# Editing a nanobody against a Serratia LuxR-type regulator

The target is a LuxR C-terminal-related transcriptional regulator from Serratia, possibly a single domain of it: MDRDHIKITERERDVLICLSFGMDLSNVASFLDIHRKTASYYKNSIMKRLGFRKTALLLEWLRTESARELIYYN

The starting binder is a nanobody (VHH): QVQLVETGGGLVQTGGSLRLSCKASGRTSSLNSMGWFRQAPGKERDFVAKIVLRISLTTYADSVKGRFTISRDNASNMVYLLMNNLKPEDTAVYYCAASRKVSLLDTSASVFNYWGQGTQVTVSS

In silico complex, binder last:
Amino acid sequence: MDRDHIKITERERDVLICLSFGMDLSNVASFLDIHRKTASYYKNSIMKRLGFRKTALLLEWLRTESARELIYYN
Amino acid sequence: QVQLVETGGGLVQTGGSLRLSCKASGRTSSLNSMGWFRQAPGKERDFVAKIVLRISLTTYADSVKGRFTISRDNASNMVYLLMNNLKPEDTAVYYCAASRKVSLLDTSASVFNYWGQGTQVTVSS
Repeated sequence: MDRDHIKITERERDVLICLSFGMDLSNVASFLDIHRKTASYYKNSIMKRLGFRKTALLLEWLRTESARELIYYN
Repeated sequence: QVQLVETGGGLVQTGGSLRLSCKASGRTSSLNSMGWFRQAPGKERDFVAKIVLRISLTTYADSVKGRFTISRDNASNMVYLLMNNLKPEDTAVYYCAASRKVSLLDTSASVFNYWGQGTQVTVSS
């Protein structure tokens, strides 16, 4: 899947950034000042759009240059 | 509830360097980010640089990227702007700004809750 053409929302991007810094969902929610269910919603929404079936796969992908380009240069 | 005081402005020649400092005081534990804006005569206030305090994520305006560095002191509420290779077009009043709002990449002035009084930077040719 060519992830370079996938659009992400500002809140999805914020969640991805927090996850890339090693935060769990509770820390993401606290840091972004949102409910934990909302943080989970954004994570699951972007995982579905990117084609990741498990959080571990998303976290591994977040270490790649492709992820950095989507988050910071899209 | 938060006060920002800038220091370090002044006159410098083209190609020179200057470091601005901003001290935050008051109820600073609620701050998410701090940054710098500048306003040249006859122009609108423009974004310069931002740092998200907890994770040190930095964002720069294209016009200063590679020349300016925003940083913070982990032990204090101090934020710095190191300005290298200064040009006459960098001449402006520089404002420290701070935000409680949790927006990691948004650089709009409207995101920022608190503002300093500004410090003049003048770059002579």

The site is mostly helical. The target's Ile17, Phe21, Phe31, Leu32 and Tyr72 offer hydrophobic surface, alongside its charged Glu10, Arg11, Arg13 and Asp14. The binder starts out touching it through Arg54, Ile55 and Leu57 in the CDR2 loop and Val102, Leu104 and Leu105 in CDR3.

All structures and binding outcomes here are computed, and none has been tested by experiment. Every edit is to the binder, and numbering runs sequentially along each chain, without an antibody scheme. The starting nanobody is the current lead until a design improves on it.

## 1. Positions 32, 101 and 104

Changing asparagine 32 to phenylalanine, lysine 101 to tyrosine and leucine 104 to isoleucine is predicted to diminish binding greatly. Of the original residues, only Leu104 has steady contacts, lying against target Asp14, Ile17, Phe31 and Leu32. Isoleucine branches nearer the backbone and might fit differently, but the design cannot be placed reliably on the target, so the cause stays open.

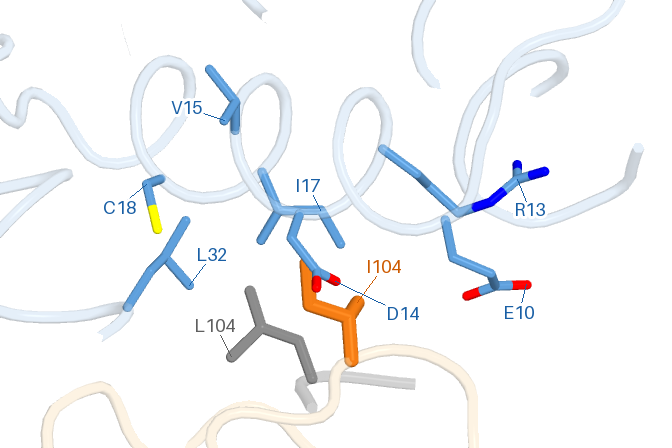
Leucine 104 to isoleucine, overlaid on the earlier pose near target Asp14, Ile17 and Leu32, with the old side chain gray, the new one orange and target residues blue. Dashes in these pictures mark polar contacts in a single prediction; a bond that most other predictions lack is treated as absent in the text.

## 2. Positions 55, 102 and 103

With isoleucine 55 to glycine, valine 102 to alanine and serine 103 to asparagine, the design is predicted to bind far worse. In the current lead, Ile55 rests on target Phe21 and Phe31, and Val102 on target Leu32. Trimming both side chains plausibly leaves too little hydrophobic surface to bury, and no dependable pose emerges.

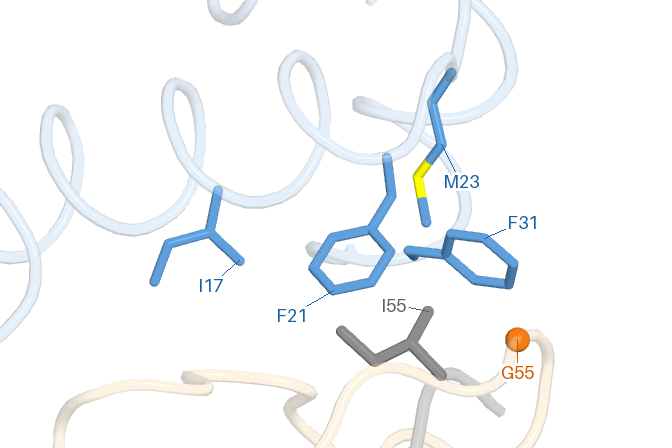
Isoleucine 55 to glycine, beside target Phe21 and Phe31.

## 3. Positions 54, 55 and 102

Editing arginine 54 to lysine, isoleucine 55 to phenylalanine and valine 102 to tryptophan is predicted to diminish binding sharply. Between them, the original residues cover target Phe21, Phe31 and Leu32. Aromatic rings suit such a surface chemically but may be too bulky here, although the new arrangement is too uncertain to show a clash.

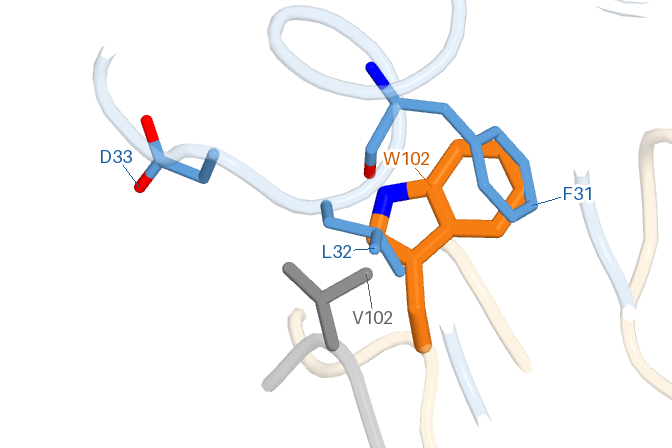
Valine 102 to tryptophan, overlaid on the earlier pose near target Phe31 and Leu32.

## 4. Positions 54, 55 and 103

The design carrying arginine 54 to glutamate, isoleucine 55 to valine and serine 103 to tyrosine is predicted to bind worse. The binder's Arg54 and Ile55 both lean on target Phe31. Their shorter replacements may reach that ring less well, but there is no trustworthy pose to check.

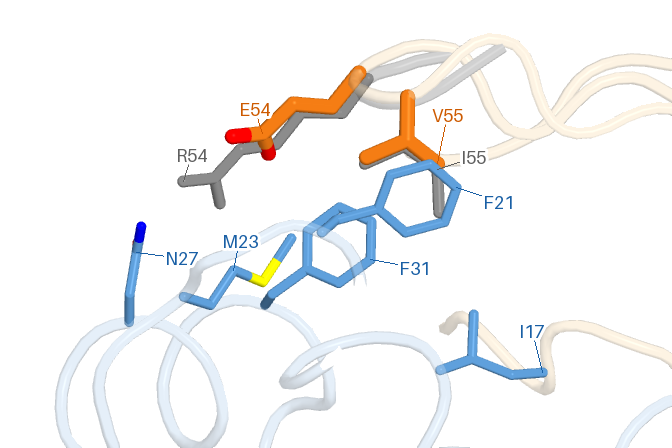
Isoleucine 55 to valine and arginine 54 to glutamate, near target Phe21 and Phe31.

## 5. Positions 57, 102 and 106

Together, leucine 57 to phenylalanine, valine 102 to leucine and aspartate 106 to serine are predicted to diminish binding. Beforehand, binder Leu57 meets target Ile17 and Tyr72, while binder Val102 meets target Leu32. Both replacements stay hydrophobic but grow, which suggests a problem of shape. Their own contacts are unresolved.

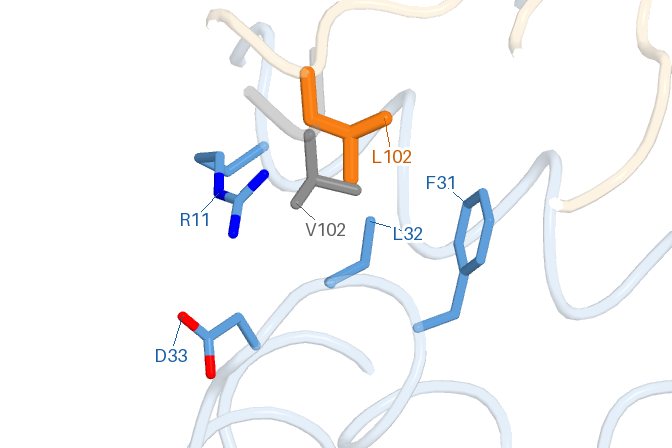
Valine 102 to leucine, near target Phe31 and Leu32.

## 6. Positions 32, 57 and 104

After asparagine 32 to glycine, leucine 57 to tryptophan and leucine 104 to tyrosine, the nanobody is predicted to bind worse. Both leucines touch target Ile17, and large rings may crowd that shared surface, while glycine may loosen CDR1. No convincing pose results, and the starting nanobody remains the current lead.

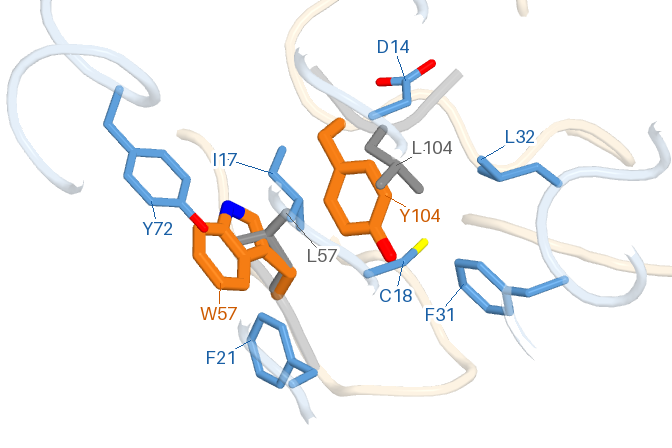
Leucine 104 to tyrosine and leucine 57 to tryptophan, overlaid on the earlier pose near target Ile17, Phe31 and Tyr72.

## 7. Positions 32, 55 and 104

Combining asparagine 32 to phenylalanine, isoleucine 55 to leucine and leucine 104 to isoleucine is predicted to boost binding. Where binder Asn32 had no stable partner, Phe32 now lies against target Phe31, plausibly burying more of that ring. Binder Leu55 retains target Phe21 and Phe31, and binder Ile104 keeps target Asp14, Ile17 and Phe31 but leaves Leu32. The binder's Ser103 also gains a hydrogen bond to target Glu10.

Design 1 shares the edits at 32 and 104, so the accompanying residues evidently matter. All three edits carry forward into the current lead.

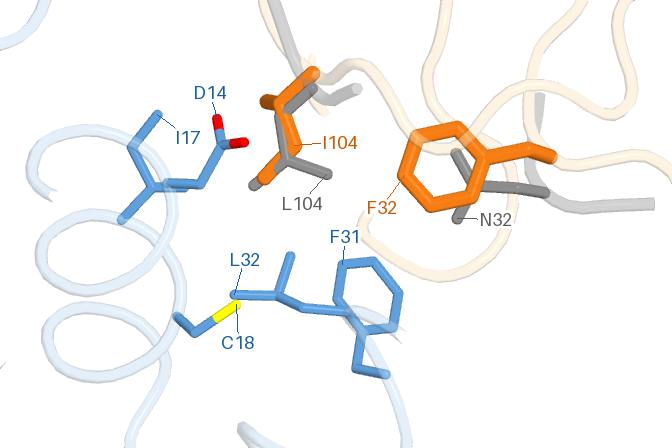
Leucine 104 to isoleucine and asparagine 32 to phenylalanine, near target Asp14, Ile17 and Phe31.

## 8. Positions 103, 105 and 106

Changing serine 103 to arginine, leucine 105 to proline and aspartate 106 to glutamate is predicted to diminish binding severely. The binder gives up the serine bonded to target Glu10 and the leucine seated on target Arg13, Ile17 and Tyr72. Proline also restricts the backbone, and glutamate preserves a negative charge that lay close to target Glu10. With the pose uncertain, any of these could contribute.

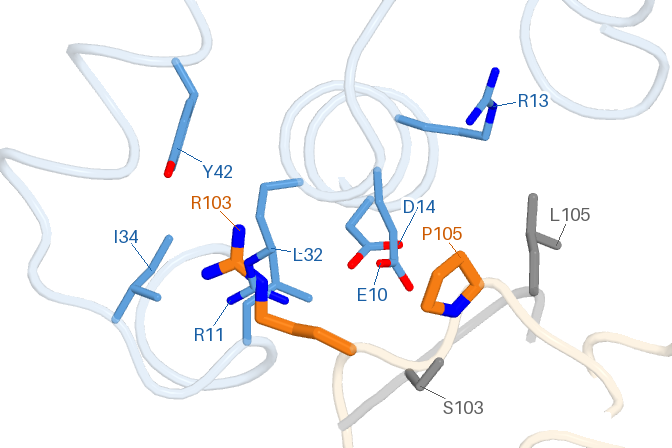
Leucine 105 to proline and serine 103 to arginine, overlaid on the earlier pose near target Glu10, Arg13 and Asp14.

## 9. Positions 52, 54 and 105

A design with valine 52 to isoleucine, arginine 54 to histidine and leucine 105 to asparagine is predicted to bind much worse. Binder Val52 only grazes target Phe31, which binder Arg54 contacts more fully. Polar asparagine seems a poor substitute for leucine against target Ile17 and Tyr72, though the design has no reliable placement.

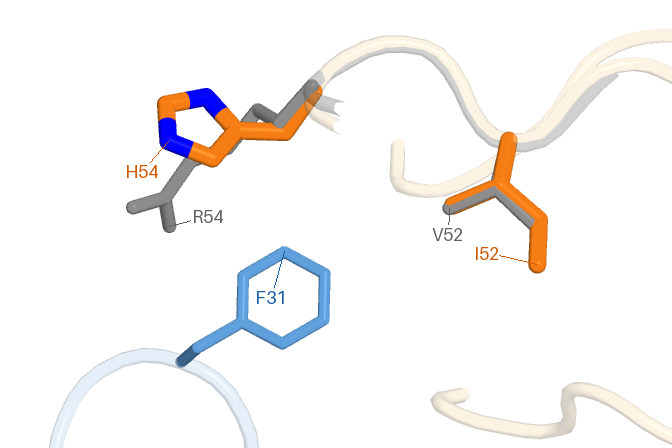
Arginine 54 to histidine and valine 52 to isoleucine, overlaid on the earlier pose near target Phe31.

## 10. Positions 32, 55 and 105

The edits phenylalanine 32 to tyrosine, leucine 55 to methionine and leucine 105 to phenylalanine are predicted to diminish binding greatly. All alter packing residues: binder Phe32 and Leu55 share target Phe31, and binder Leu105 meets target Arg13, Ile17 and Tyr72. An added hydroxyl, a more flexible chain and a wider ring may together spoil the fit. The new contacts cannot be assigned.

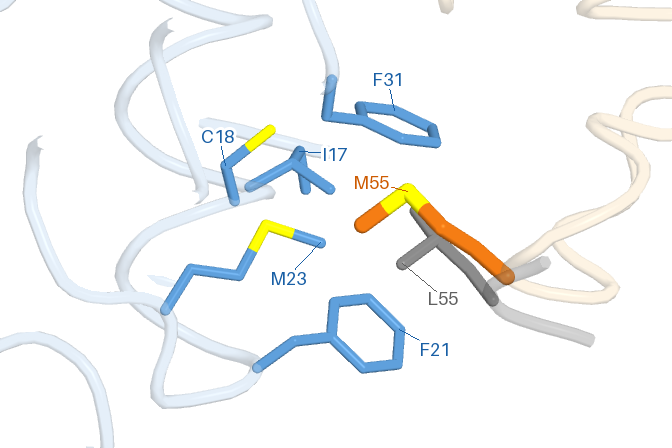
Leucine 55 to methionine, near target Phe21, Met23 and Phe31.

## 11. Positions 33, 54 and 104

With serine 33 to alanine, arginine 54 to glutamine and isoleucine 104 to leucine, the nanobody is predicted to bind worse. Position 33 still lacks a steady partner, binder Gln54 keeps target Phe31, and binder Leu104 keeps target Asp14, Ile17 and Phe31. These unchanged contacts do not explain the decline.

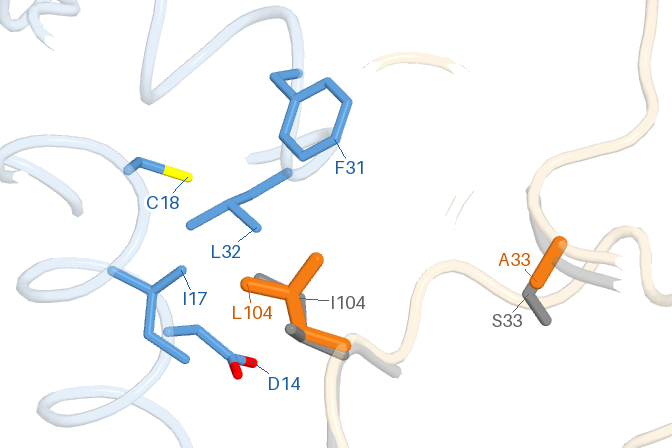
Isoleucine 104 to leucine and serine 33 to alanine, with target Asp14, Ile17 and Phe31.

## 12. Positions 33, 101 and 106

The design combining serine 33 to alanine, lysine 101 to tyrosine and aspartate 106 to asparagine is predicted to bind better. Binder Lys101 had no lasting contact, whereas Tyr101 hydrogen-bonds to target Arg11 and Asp14 and lies against target Asp14 and Leu32. A ring tipped with a hydroxyl suits this boundary between hydrophobic and charged surface.

Neutral binder Asn106 just brushes target Glu10, probably easing repulsion, while binder Ala33 makes no steady contact. The backbone of binder Ile104 gains a hydrogen bond to target Asp14, and binder Val102 loses target Leu32. No edit is isolated, and all three join the current lead.

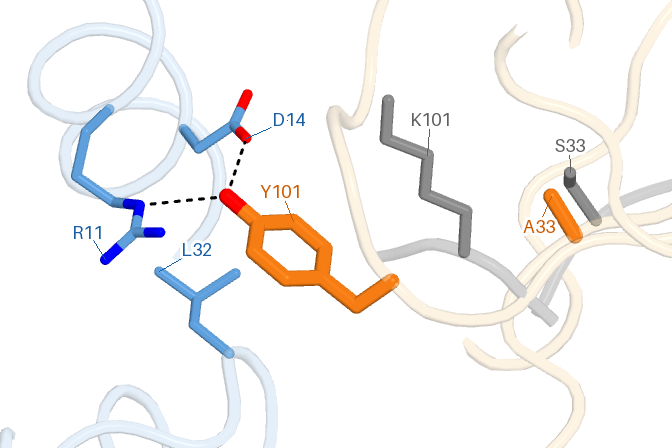
Lysine 101 to tyrosine and serine 33 to alanine, with target Arg11, Asp14 and Leu32.

## 13. Positions 32, 101 and 105

Editing phenylalanine 32 to leucine, tyrosine 101 to tryptophan and leucine 105 to isoleucine is predicted to diminish binding steeply. The binder loses the ring facing target Phe31 and the tyrosine bonded to target Arg11 and Asp14, and changes its branching beside target Ile17. No credible pose remains, suggesting that hydrophobicity alone is insufficient.

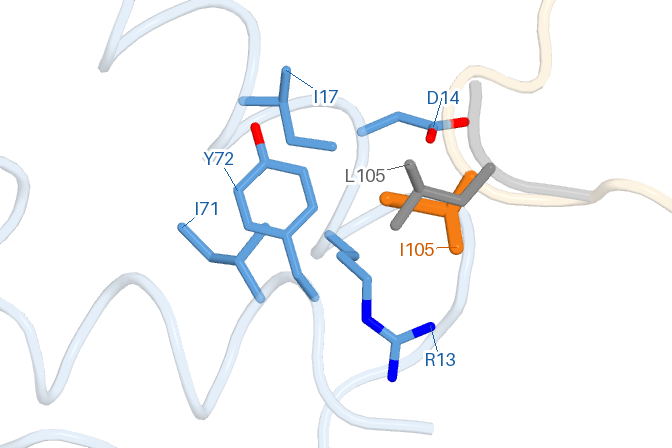
Leucine 105 to isoleucine, near target Arg13, Ile17 and Tyr72.

## 14. Positions 55, 57 and 101

Given leucine 55 to methionine, leucine 57 to isoleucine and tyrosine 101 to valine, the design is predicted to bind far worse. Binder Met55 keeps target Phe21 and Phe31 and adds Met23, while position 57 trades target Tyr72 for Phe21. Short, nonpolar Val101 on the binder finds no steady partner, although its neighbour Val102 regains target Leu32. Losing tyrosine's hydrogen bonds may outweigh the added packing.

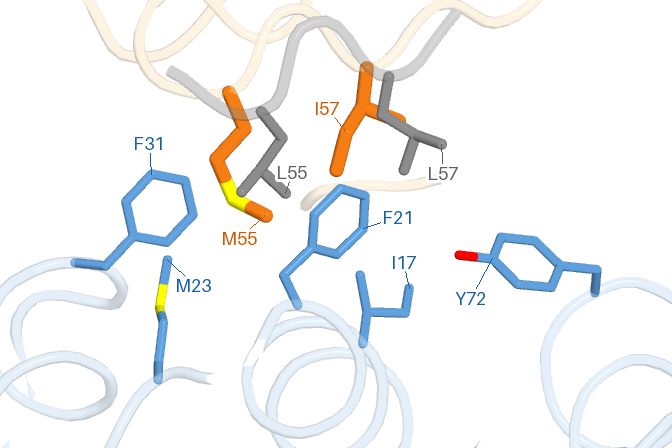
Leucine 55 to methionine and leucine 57 to isoleucine, near target Phe21, Met23 and Tyr72.

## 15. Positions 32, 104 and 105

Changing phenylalanine 32 to valine, isoleucine 104 to histidine and leucine 105 to histidine is predicted to diminish binding greatly. The binder adopts a different pose: Val32 meets target Tyr72, His104 meets target Ser20 and Phe21, and His105 skims target Arg63. Both CDR3 positions formerly covered target Ile17, which polar histidines probably suit poorly.

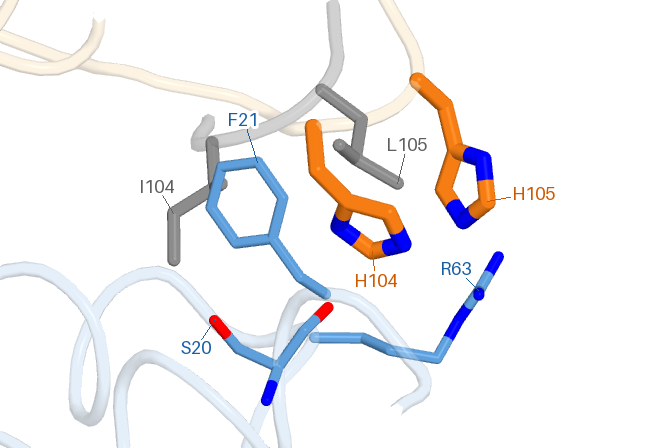
Isoleucine 104 to histidine and leucine 105 to histidine, with the old binder overlaid on the new pose near target Ser20, Phe21 and Arg63.

## 16. Positions 57, 103 and 104

A nanobody bearing leucine 57 to phenylalanine, serine 103 to leucine and isoleucine 104 to leucine is predicted to bind much worse. In the current lead, Leu57 contacts target Tyr72, Ser103 lightly touches target Glu10 and Asp14, and Ile104 sits on target Asp14 and Ile17. A greasy leucine at 103 may be unwelcome beside those acids, but the pose is too doubtful to tell.

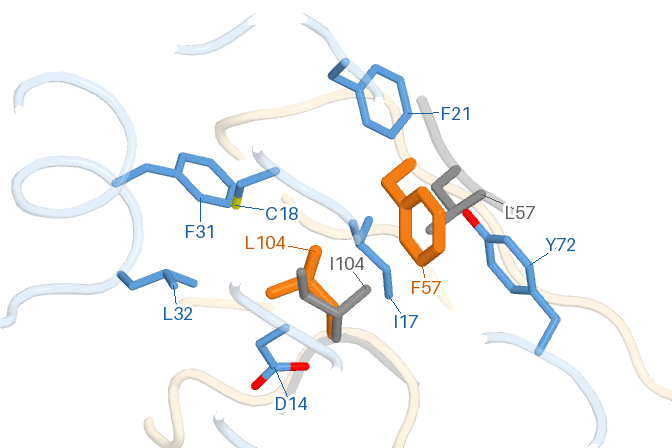
Isoleucine 104 to leucine and leucine 57 to phenylalanine, near target Asp14, Ile17 and Tyr72.

## 17. Positions 32, 54 and 104

Together, phenylalanine 32 to proline, arginine 54 to asparagine and isoleucine 104 to arginine are predicted to diminish binding sharply. The first two shrink side chains that cover target Phe31. Arginine could in principle pair with target Asp14, but would also bring charge toward hydrophobic target Ile17. The design finds no clear pose.

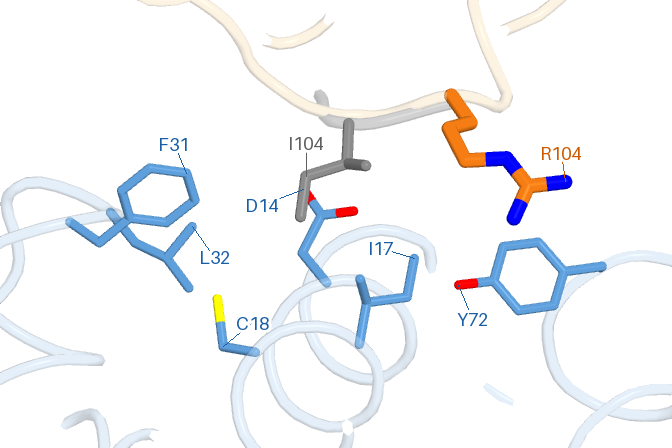
Isoleucine 104 to arginine, overlaid on the earlier pose near target Asp14 and Ile17.

## 18. Positions 32, 55 and 104

With phenylalanine 32 to asparagine, leucine 55 to isoleucine and isoleucine 104 to leucine, the design is predicted to bind far worse. This undoes design 7. Position 32 loses target Phe31, while 55 keeps its partners and 104 even adds target Phe31 and Leu32. The binder's unedited Tyr101 loses its hydrogen bond to target Asp14 and its packing against target Asp14 and Leu32, suggesting that its fit depends on these other positions.

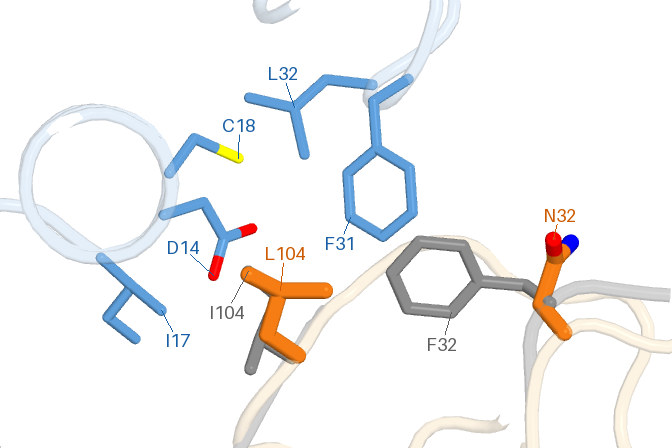
Isoleucine 104 to leucine and phenylalanine 32 to asparagine, near target Asp14, Phe31 and Leu32.

## 19. Positions 55, 101 and 106

Editing leucine 55 to glutamate, tyrosine 101 to arginine and asparagine 106 to aspartate is predicted to diminish binding severely. No dependable pose emerges, but in the old one each new charge looks awkward: glutamate beside target Phe21 and Phe31, arginine near target Arg11, and aspartate near target Glu10.

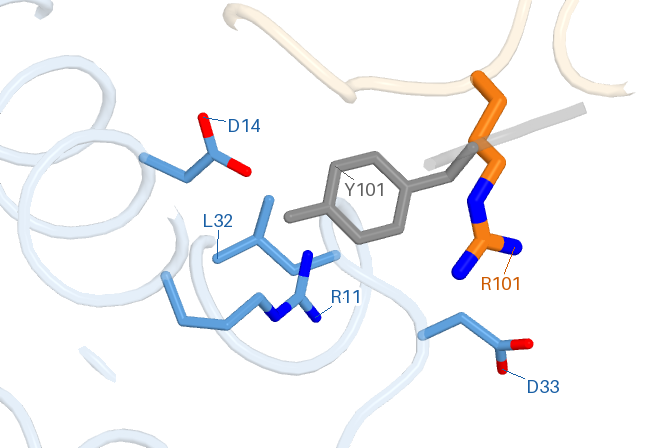
Tyrosine 101 to arginine, near target Arg11, Asp14 and Leu32.

## What this target wants

The best is design 12, which also carries the edits of design 7: QVQLVETGGGLVQTGGSLRLSCKASGRTSSLFAMGWFRQAPGKERDFVAKIVLRLSLTTYADSVKGRFTISRDNASNMVYLLMNNLKPEDTAVYYCAASRYVSILNTSASVFNYWGQGTQVTVSS

It is predicted to bind far better than the starting nanobody, with moderate confidence in the modelled interface.

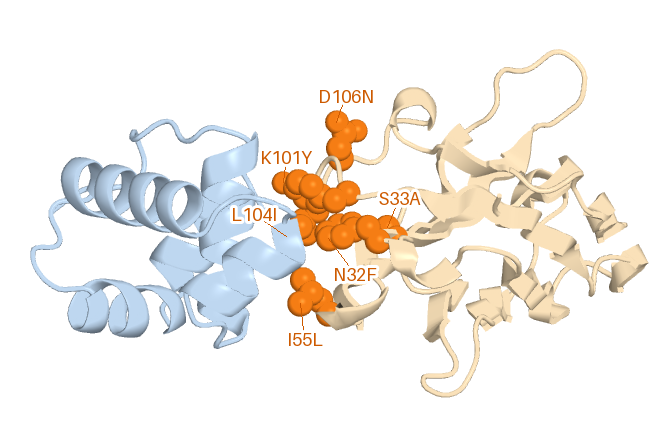
The whole final complex, with the target pale blue, the binder pale orange and side chains that differ from the start as orange spheres.

The predictions favor well-shaped hydrophobic coverage. On the binder, that means phenylalanine at 32 and a long arginine at 54 against target Phe31, leucine at 55 against target Phe21 and Phe31, and leucine at 57 against target Tyr72. In CDR3, they favor isoleucine at 104 and leucine at 105 over target Ile17. At the charged edge, they favor tyrosine at 101, hydrogen-bonding to target Arg11 and Asp14, with a small polar residue at 103 and a neutral one at 106 near target Glu10.

They disfavor designs that put rings or polar side chains at 55, 57, 104 or 105, or that replace binder Phe32 or Tyr101. Because edits come in groups, these preferences describe a combination: every edit in design 1 appears in the best design, yet that trio alone is predicted to bind far worse than the start.